A surface with exposed greasy side chains beside polar ones and open backbone poses a chemical problem: a binder must cover the nonpolar parts while replacing the hydrogen bonds that the polar parts make with water. The target here, an antibiotic biosynthesis monooxygenase from Acetobacteraceae, presents such a surface where its helices meet its strands. The binder is a nanobody, numbered sequentially along its chain. All structures and outcomes below are computed predictions, not measurements, and real binding may differ.

Target sequence: MAGELTVIAELSIPPENREKFLEMCAYDSKHSNADEPDCHSFDVMTSNEDPNLIVLVEIYRDQAAFDVHLKTPHFQKFAEAVKTLGAKENNVRFFTRTAP

Starting nanobody: QVQLVESGGGLVQTGGSLRLSCAASGRTSSILNMGWFRQAPGKEREFVSSIMLSPGVTFYANSVKGRFTISRDNAKNTVYLQMNSLKAEDTAVYYCAASEKQALFLLTEDDFDYWGQGTQVTVSS

Modelled complex:
């Protein structure tokens, strides 16, 4: 709990690619939760104000766990989808959990 | 301002190895990503590899995966590109680049704010 790494990534997607992109986000989420023991959660969220704005909220045990995630096949496949579907990475932010 | 100085380029035979270095100086605390691009004669400059300086996440173009390794020494404000199993198509001027943008997926040429002068890598048969 304390010391966990939270990663918040915000992406914009062309409207014509939104459905396919969400499928790829779900793919990355599913495999992250299933195949990475130190991925504590991986949530995919859509903005209520802009349907083409997607936020990923990911929690890992620590930095080393996130480094493992970035080397997984499911992340690599998702990263290729970001490129091929024309997604724009607006920002990514890193936080240390202090509560609960 | 940030200044980037590359070193380690040269002439090498196919299958050989080279290690490039890029030292950053000046206002380096604002730099979040560093990387390498290359430009062969008559071609557009292309992405090779990058590293997020903290937490150390690396990215590679498909053409160099498994052969090239990017690393960093944050105490020295330096990144390295270890190039193994070199091929003739790796011949290019290699540019170090630095970005103030945090990114996880792909940085394009436009995302990089600072550029080195380039170092020539030539791979001969």
């Amino acid at each position: 709990m304390a010391g966990e790494l939270t990663v918040i990534a915000e992406l914009s997607i062309p409207p014509e690619n939104r459905e396919k992109f969400l499928e790829m986000c779900a793919y990355d989420s599913k495999h992250s939760n299933a195949d990475e023991p130190d991925c504590h959660s991986f949530d995919v969220m859509t903005s209520n104000e802009d349907p083409n704005l997607i936020v990923l909220v990911e929690i890992y045990r620590d930095q080393a766990a996130f480094d493992v995630h970035l080397k997984t096949p499911h992340f690599q496949k998702f990263a290729e989808a970001v490129k091929t579907l024309g997604a724009k990475e607006n920002n990514v932010r890193f936080f240390t959990r202090t509560a609960p | 301002q940030v200044q980037l100085v590359e070193s380690g380029g040269g002439l090498v035979q196919t299958g050989g190895s080279l290690r490039l270095s890029c030292a950053a100086s000046g206002r380096t605390s604002s730099i979040l990503n560093m990387g390498w691009f290359r430009q062969a004669p008559g071609k557009e400059r292309e992405f090779v590899s990058s590293i997020m300086l903290s937490p150390g996440v690396t990215f590679y173009a498909n053409s160099v995966k498994g052969r090239f390794t990017i690393s960093r020494d944050n105490a020295k404000n330096t990144v390295y590109l270890q190039m193994n199993s070199l091929k003739a198509e790796d011949t290019a001027v290699y540019y170090c680049a630095a970005s103030e943008k945090q990114a996880l997926f792909l940085l394009t040429e436009d995302d990089f704010d600072y550029w080195g002068q380039g170092t020539q890598v030539t791979v001969s048969s």

At the outset, the binder's CDR3 loop lies against a target strand. Binder Gln102 rests on target Val92 and Phe94, binder Leu104 on target Phe66 and Val92, and binder Phe105 among the target's helical residues Phe75, Phe78, Ala79 and Val82. In the binder's CDR2, Met52, Pro55 and Val57 together cover target Gln63, Phe66, Leu70 and Phe94, while framework Lys65 hydrogen-bonds to target Gln76. Every swap is in the binder, and each variant is compared with the parent sequence, the best design up to that point.

With p.Leu104Asn, predicted affinity falls. Binder Leu104 lies against target Phe66 and Val92, and its backbone hydrogen-bonds to target Glu89; with Asn, the nanobody can no longer be placed reliably. The two side chains are similar in size, so the likely cause is polarity: an amide gives up water here and finds only hydrocarbon in return.

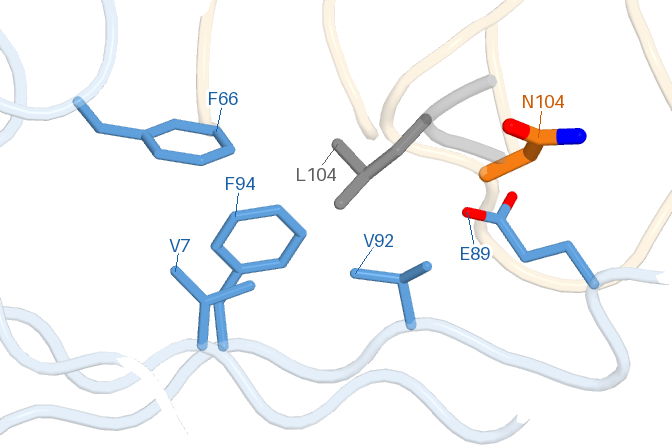
The p.Leu104Asn swap near target Phe66, Glu89 and Val92, with the old side chain gray, the new one orange and target residues blue. Throughout, dashed lines are the polar contacts of just the one model drawn; the description keeps to bonds found in a majority of the models.

The swap p.Lys101Arg is predicted to be neutral. Binder Lys101 in CDR3 has no persistent partner, whereas Arg hydrogen-bonds to the backbone of target Glu89. An exposed hydrogen bond often just replaces one made with water, which may be why the parent sequence is not bettered.

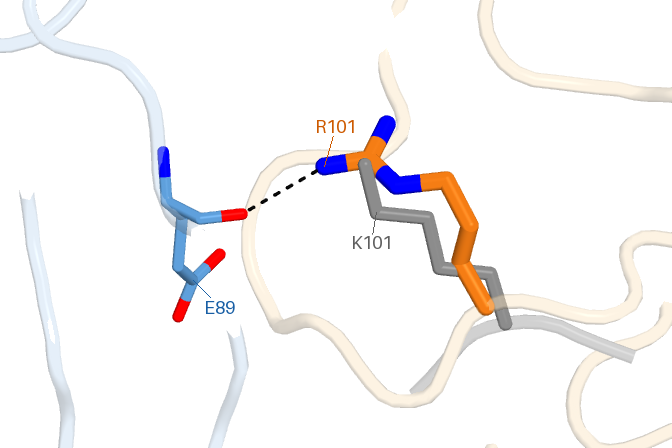
The p.Lys101Arg swap beside target Glu89.

The calculation disfavors p.Phe105Glu. The binder's ring nestles among target Phe75, Phe78, Ala79, Val82 and Glu89, and its backbone hydrogen-bonds to that glutamate. With Glu in its place, no dependable binding geometry emerges. A carboxylate is probably costly to bury in this mostly nonpolar pocket, especially near another acid.

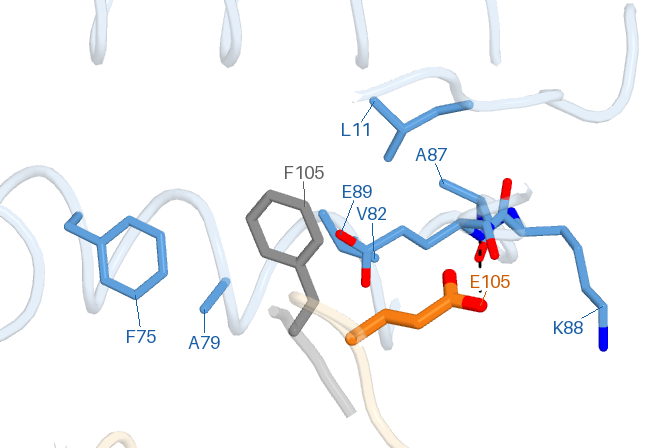
The p.Phe105Glu swap among target Phe75, Ala79, Val82 and Glu89.

The combination p.Val57Lys/p.Ala103Ser/p.Leu104Asn is predicted to destabilize the complex. In the parent sequence, Val57 covers target Phe66 and Leu70, Ala103 grazes target Glu89 and Val92, and Leu104 sits between these two areas. All three become polar, and the variant's position is uncertain. Asn104 is already disfavored alone, so this tells us little about the other swaps.

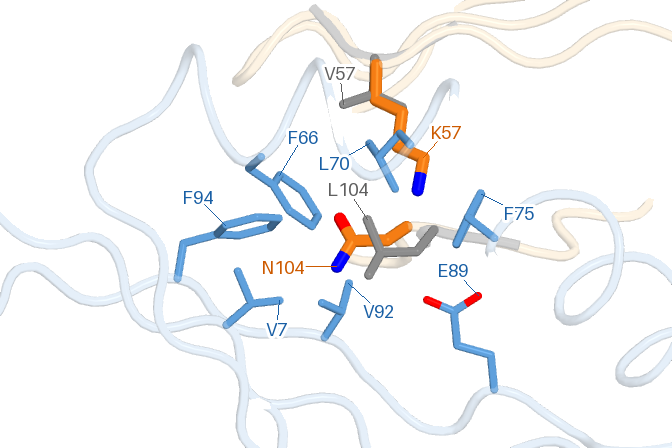
The p.Val57Lys and p.Leu104Asn swaps laid onto the parent's pose, near target Phe66, Leu70 and Val92.

A predicted loss follows p.Met52Arg/p.Leu104Phe/p.Phe105Trp. Binder Met52, which leans on target Phe94, becomes charged, and both CDR3 residues that meet the nonpolar patch grow larger. No trustworthy arrangement results. Crowding is plausible, as is an unwelcome charge, but the effects cannot be separated.

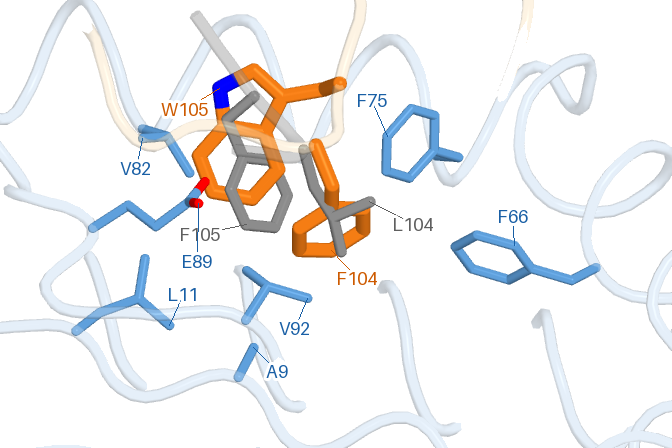
The p.Leu104Phe and p.Phe105Trp swaps near target Phe66, Phe75, Val82 and Val92.

Predicted affinity holds steady with p.Leu106Val. Neither Leu nor Val at this CDR3 position keeps in touch with the target. Neighbors along a loop can point in quite different directions, so following Phe105 in the sequence does not give a residue a share of its pocket. The parent sequence stands.

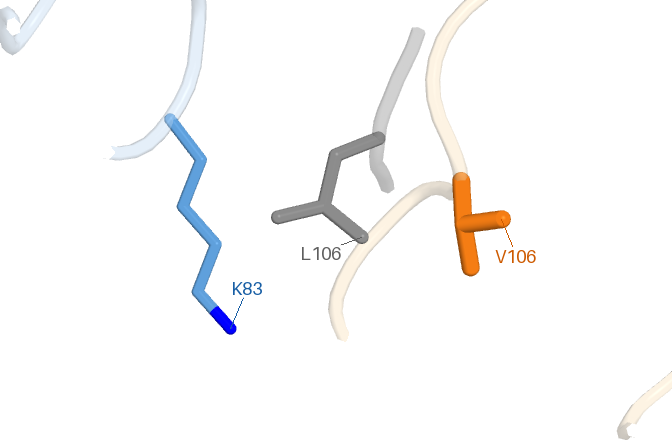
The p.Leu106Val swap with target Lys83 nearby.

For p.Val57Gln, the calculation shows no clear preference. Binder Val57 touches target Phe66 and Leu70, while Gln makes no lasting contact. Losing that packing at little apparent cost suggests that it is peripheral to the interface. Val is retained.

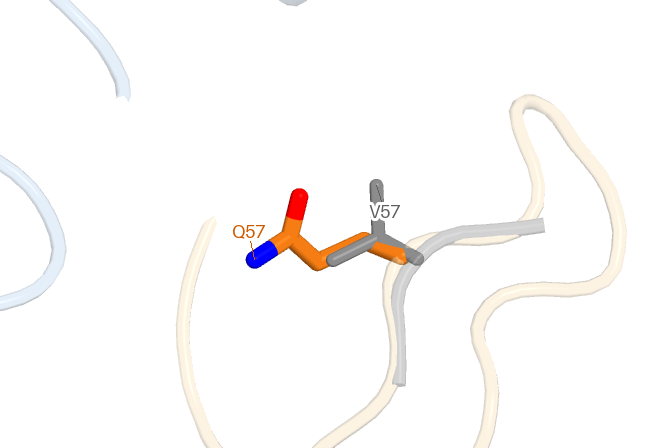
The p.Val57Gln swap, with the old binder laid onto the new pose and no target residue close enough to draw.

The swap p.Phe105Asp is predicted to be deleterious. It removes the binder's ring from the pocket lined by target Phe75, Phe78, Ala79 and Val82, and the nanobody's placement becomes doubtful. Both acids, long and short, are now disfavored, which points to buried charge or the missing ring as the trouble.

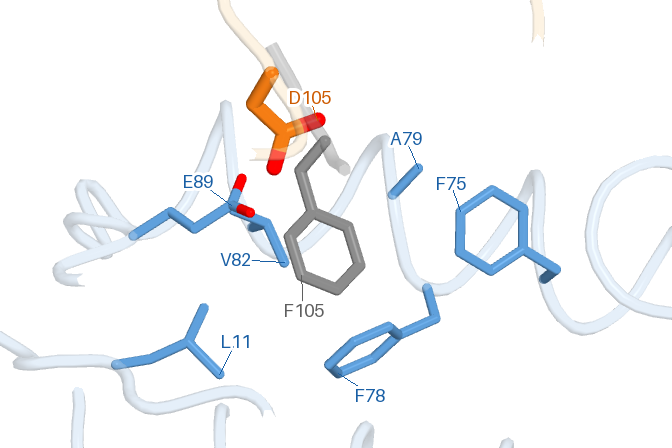
The p.Phe105Asp swap laid onto the parent's pose, among target Phe75, Phe78, Val82 and Glu89.

Predicted affinity falls with p.Pro55Arg/p.Phe105His/p.Thr108Glu. In the parent sequence, Pro55 rests against target Gln63 and Phe94, Phe105 fills its pocket, and Thr108 has no regular partner. The variant yields no reliable complex to inspect. His is smaller and more polar than Phe, making it a suspect given the earlier results at 105, but none of these swaps is isolated.

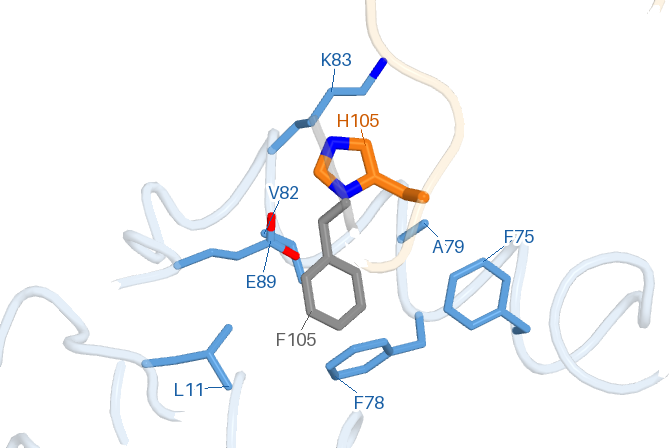
The p.Phe105His swap among target Phe75, Phe78, Ala79 and Val82.

With p.Gln102Asp comes a predicted loss. Binder Gln102 stretches over target Val92 and Phe94, whereas the Asp variant has no well-defined position. Asp is shorter, charged and unable to donate a side-chain hydrogen bond, and any of these could suit a nonpolar stretch of strand poorly.

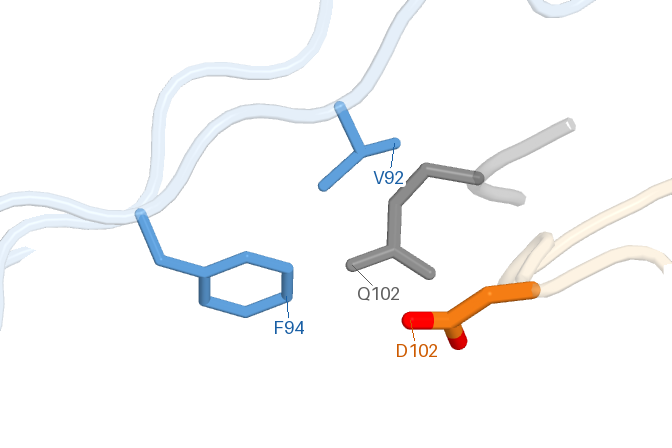
The p.Gln102Asp swap beside target Val92 and Phe94.

The swap p.Lys101Leu leaves predicted affinity essentially unchanged. Where binder Lys101 has no fixed partner, Leu brushes target Glu89 and Asn90, and binder Leu104 picks up packing against target Glu89. Lys, Arg and Leu perform alike, suggesting a tolerant position at the rim. The parent sequence keeps Lys.

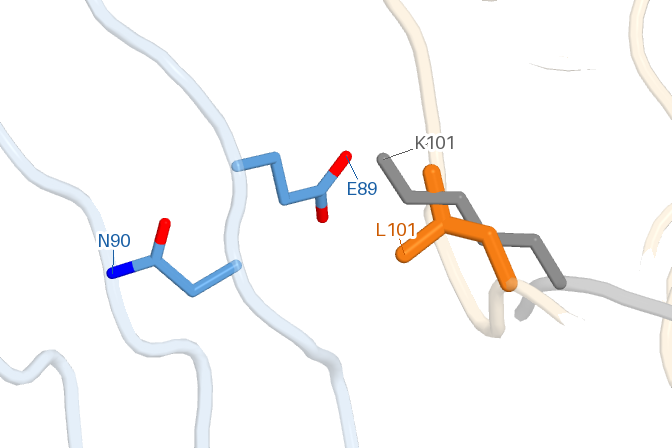
The p.Lys101Leu swap near target Glu89 and Asn90.

Predicted affinity rises with p.Met52Leu. Binder Met52 lies against target Phe94, while Leu only skims target Leu70, so these contacts do not explain the gain. Leu is less flexible and may help settle CDR2, but that is conjecture. This variant becomes the parent sequence.

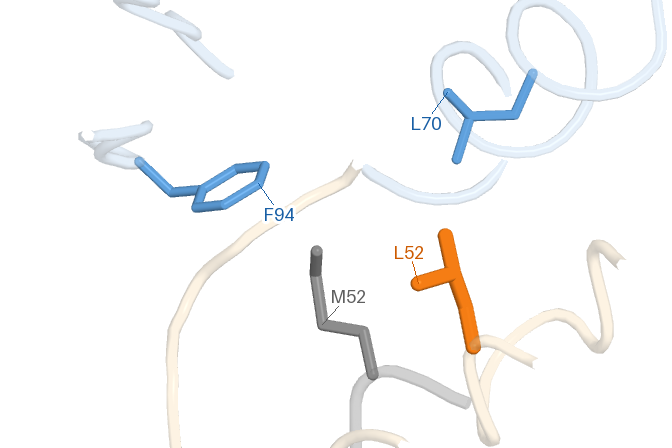
The p.Met52Leu swap with target Leu70 and Phe94.

The calculation strongly disfavors p.Leu52Gln/p.Pro55Lys/p.Leu107Pro. In the new parent sequence, Leu52 is near target Leu70, Pro55 now meets target Asp67, Leu70 and Lys71, and Leu107 lies along target Lys83. After the swaps, no convincing complex forms in the prediction. Added polarity in CDR2 or a proline constraining the CDR3 backbone could be responsible, and we cannot tell which.

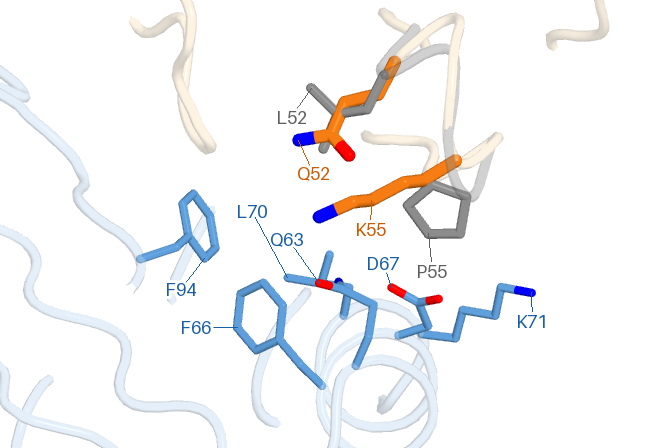
The p.Leu52Gln and p.Pro55Lys swaps near target Asp67, Leu70, Lys71 and Phe94.

A large predicted gain accompanies p.Pro55Arg/p.Ser99Ala/p.Leu107Glu. Binder Pro55 sits by target Asp67, Leu70 and Lys71; Arg instead lies against target Leu5, Gln63 and Phe94 and hydrogen-bonds to Gln63. Its long stem can cover nonpolar surface while its tip finds a polar partner. Binder Glu107 turns simple packing against target Lys83 into a salt bridge, and residue 99 stays out of steady contact as either Ser or Ala.

Elsewhere, binder Lys101 now hydrogen-bonds to the backbone of target Glu89 and touches target Asn90, and binder Gln102 hydrogen-bonds to the backbone of target Val92. CDR3 thus appears better seated along the strand, though no single swap can take the credit. Arg55 also appeared in the disfavored variant carrying His105, so its value may depend on the rest of the interface. All three swaps enter the parent sequence.

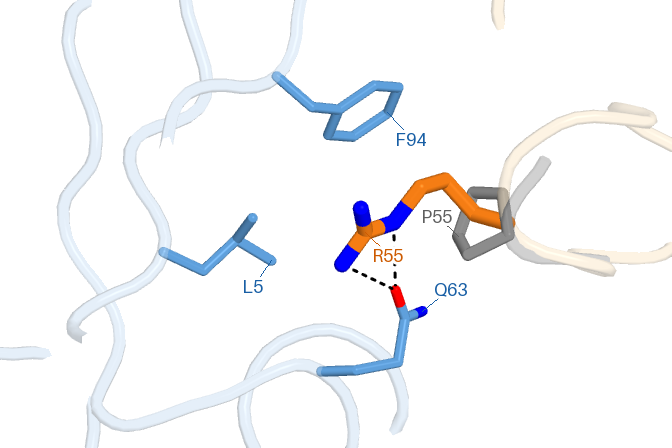
The p.Pro55Arg swap near target Leu5, Gln63 and Phe94, with the old binder laid onto the new pose.

On this background, p.Lys101Arg is again predicted to be neutral. Either binder side chain hydrogen-bonds to the backbone of target Glu89 and rests against target Asn90. The two long, positive residues seem to do the same job, and Lys stays.

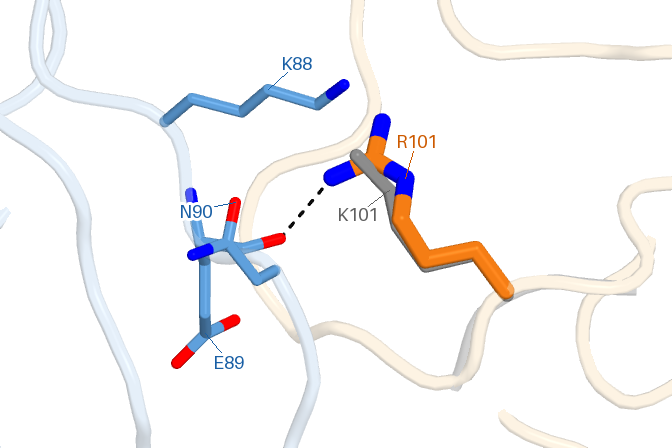
The p.Lys101Arg swap near target Lys88, Glu89 and Asn90.

The swap p.Phe112Tyr is predicted to stabilize the complex. Neither ring at this CDR3 position stays in contact with the target, but binder Phe59 in CDR2 gains packing against target Phe75. The added hydroxyl may act indirectly through the shape of the loops, though the contacts do not show how. Tyr112 is carried forward.

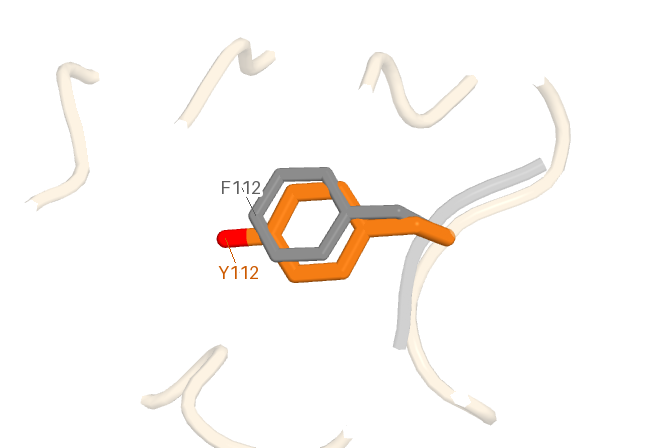
The p.Phe112Tyr swap, with no target residue close enough to draw.

The best design overall is therefore p.Met52Leu/p.Pro55Arg/p.Ser99Ala/p.Leu107Glu/p.Phe112Tyr. Its predicted affinity is far above that of the starting nanobody, and its interface is modelled with confidence.

Final nanobody: QVQLVESGGGLVQTGGSLRLSCAASGRTSSILNMGWFRQAPGKEREFVSSILLSRGVTFYANSVKGRFTISRDNAKNTVYLQMNSLKAEDTAVYYCAAAEKQALFLETEDDYDYWGQGTQVTVSS

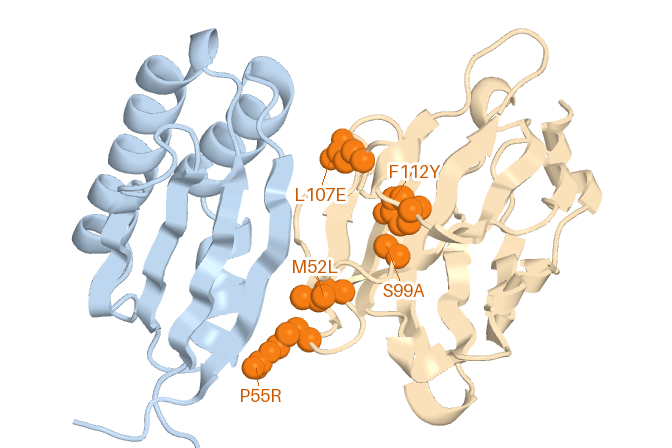
The whole final complex, with the target pale blue, the binder pale orange and the side chains that differ from the start as orange spheres.

For this target, the predictions favor a nonpolar center supplied by CDR3. Binder position 105 is best served by Phe, reaching among target Phe75, Phe78, Ala79 and Val82, and position 104 by Leu against target Val92. The backbones of both hydrogen-bond to target Glu89. At binder position 102, neutral Gln is preferred to Asp, covering target Val92 and Phe94 and hydrogen-bonding to the strand's backbone.

Around that center, the calculation prefers Leu to Met at binder position 52, which ends up against target Phe94. It also favors a set of swaps that places binder Arg55 at target Gln63 and binder Glu107 opposite target Lys83, although their separate contributions are unknown. Binder Tyr112 is favored without a direct contact, while positions 57, 101 and 106 tolerate the single swaps tried.

The predictions argue against acids at binder positions 102 and 105 and against Asn at 104. Larger rings at 104 and 105, His at 105, polar residues at 52, Lys at 55 and Pro at 107 deserve caution, though they were disfavored only in combinations. Overall, the calculation favors keeping the central patch covered with nonpolar side chains and placing charges at the edge, where they can meet a partner and stay near water.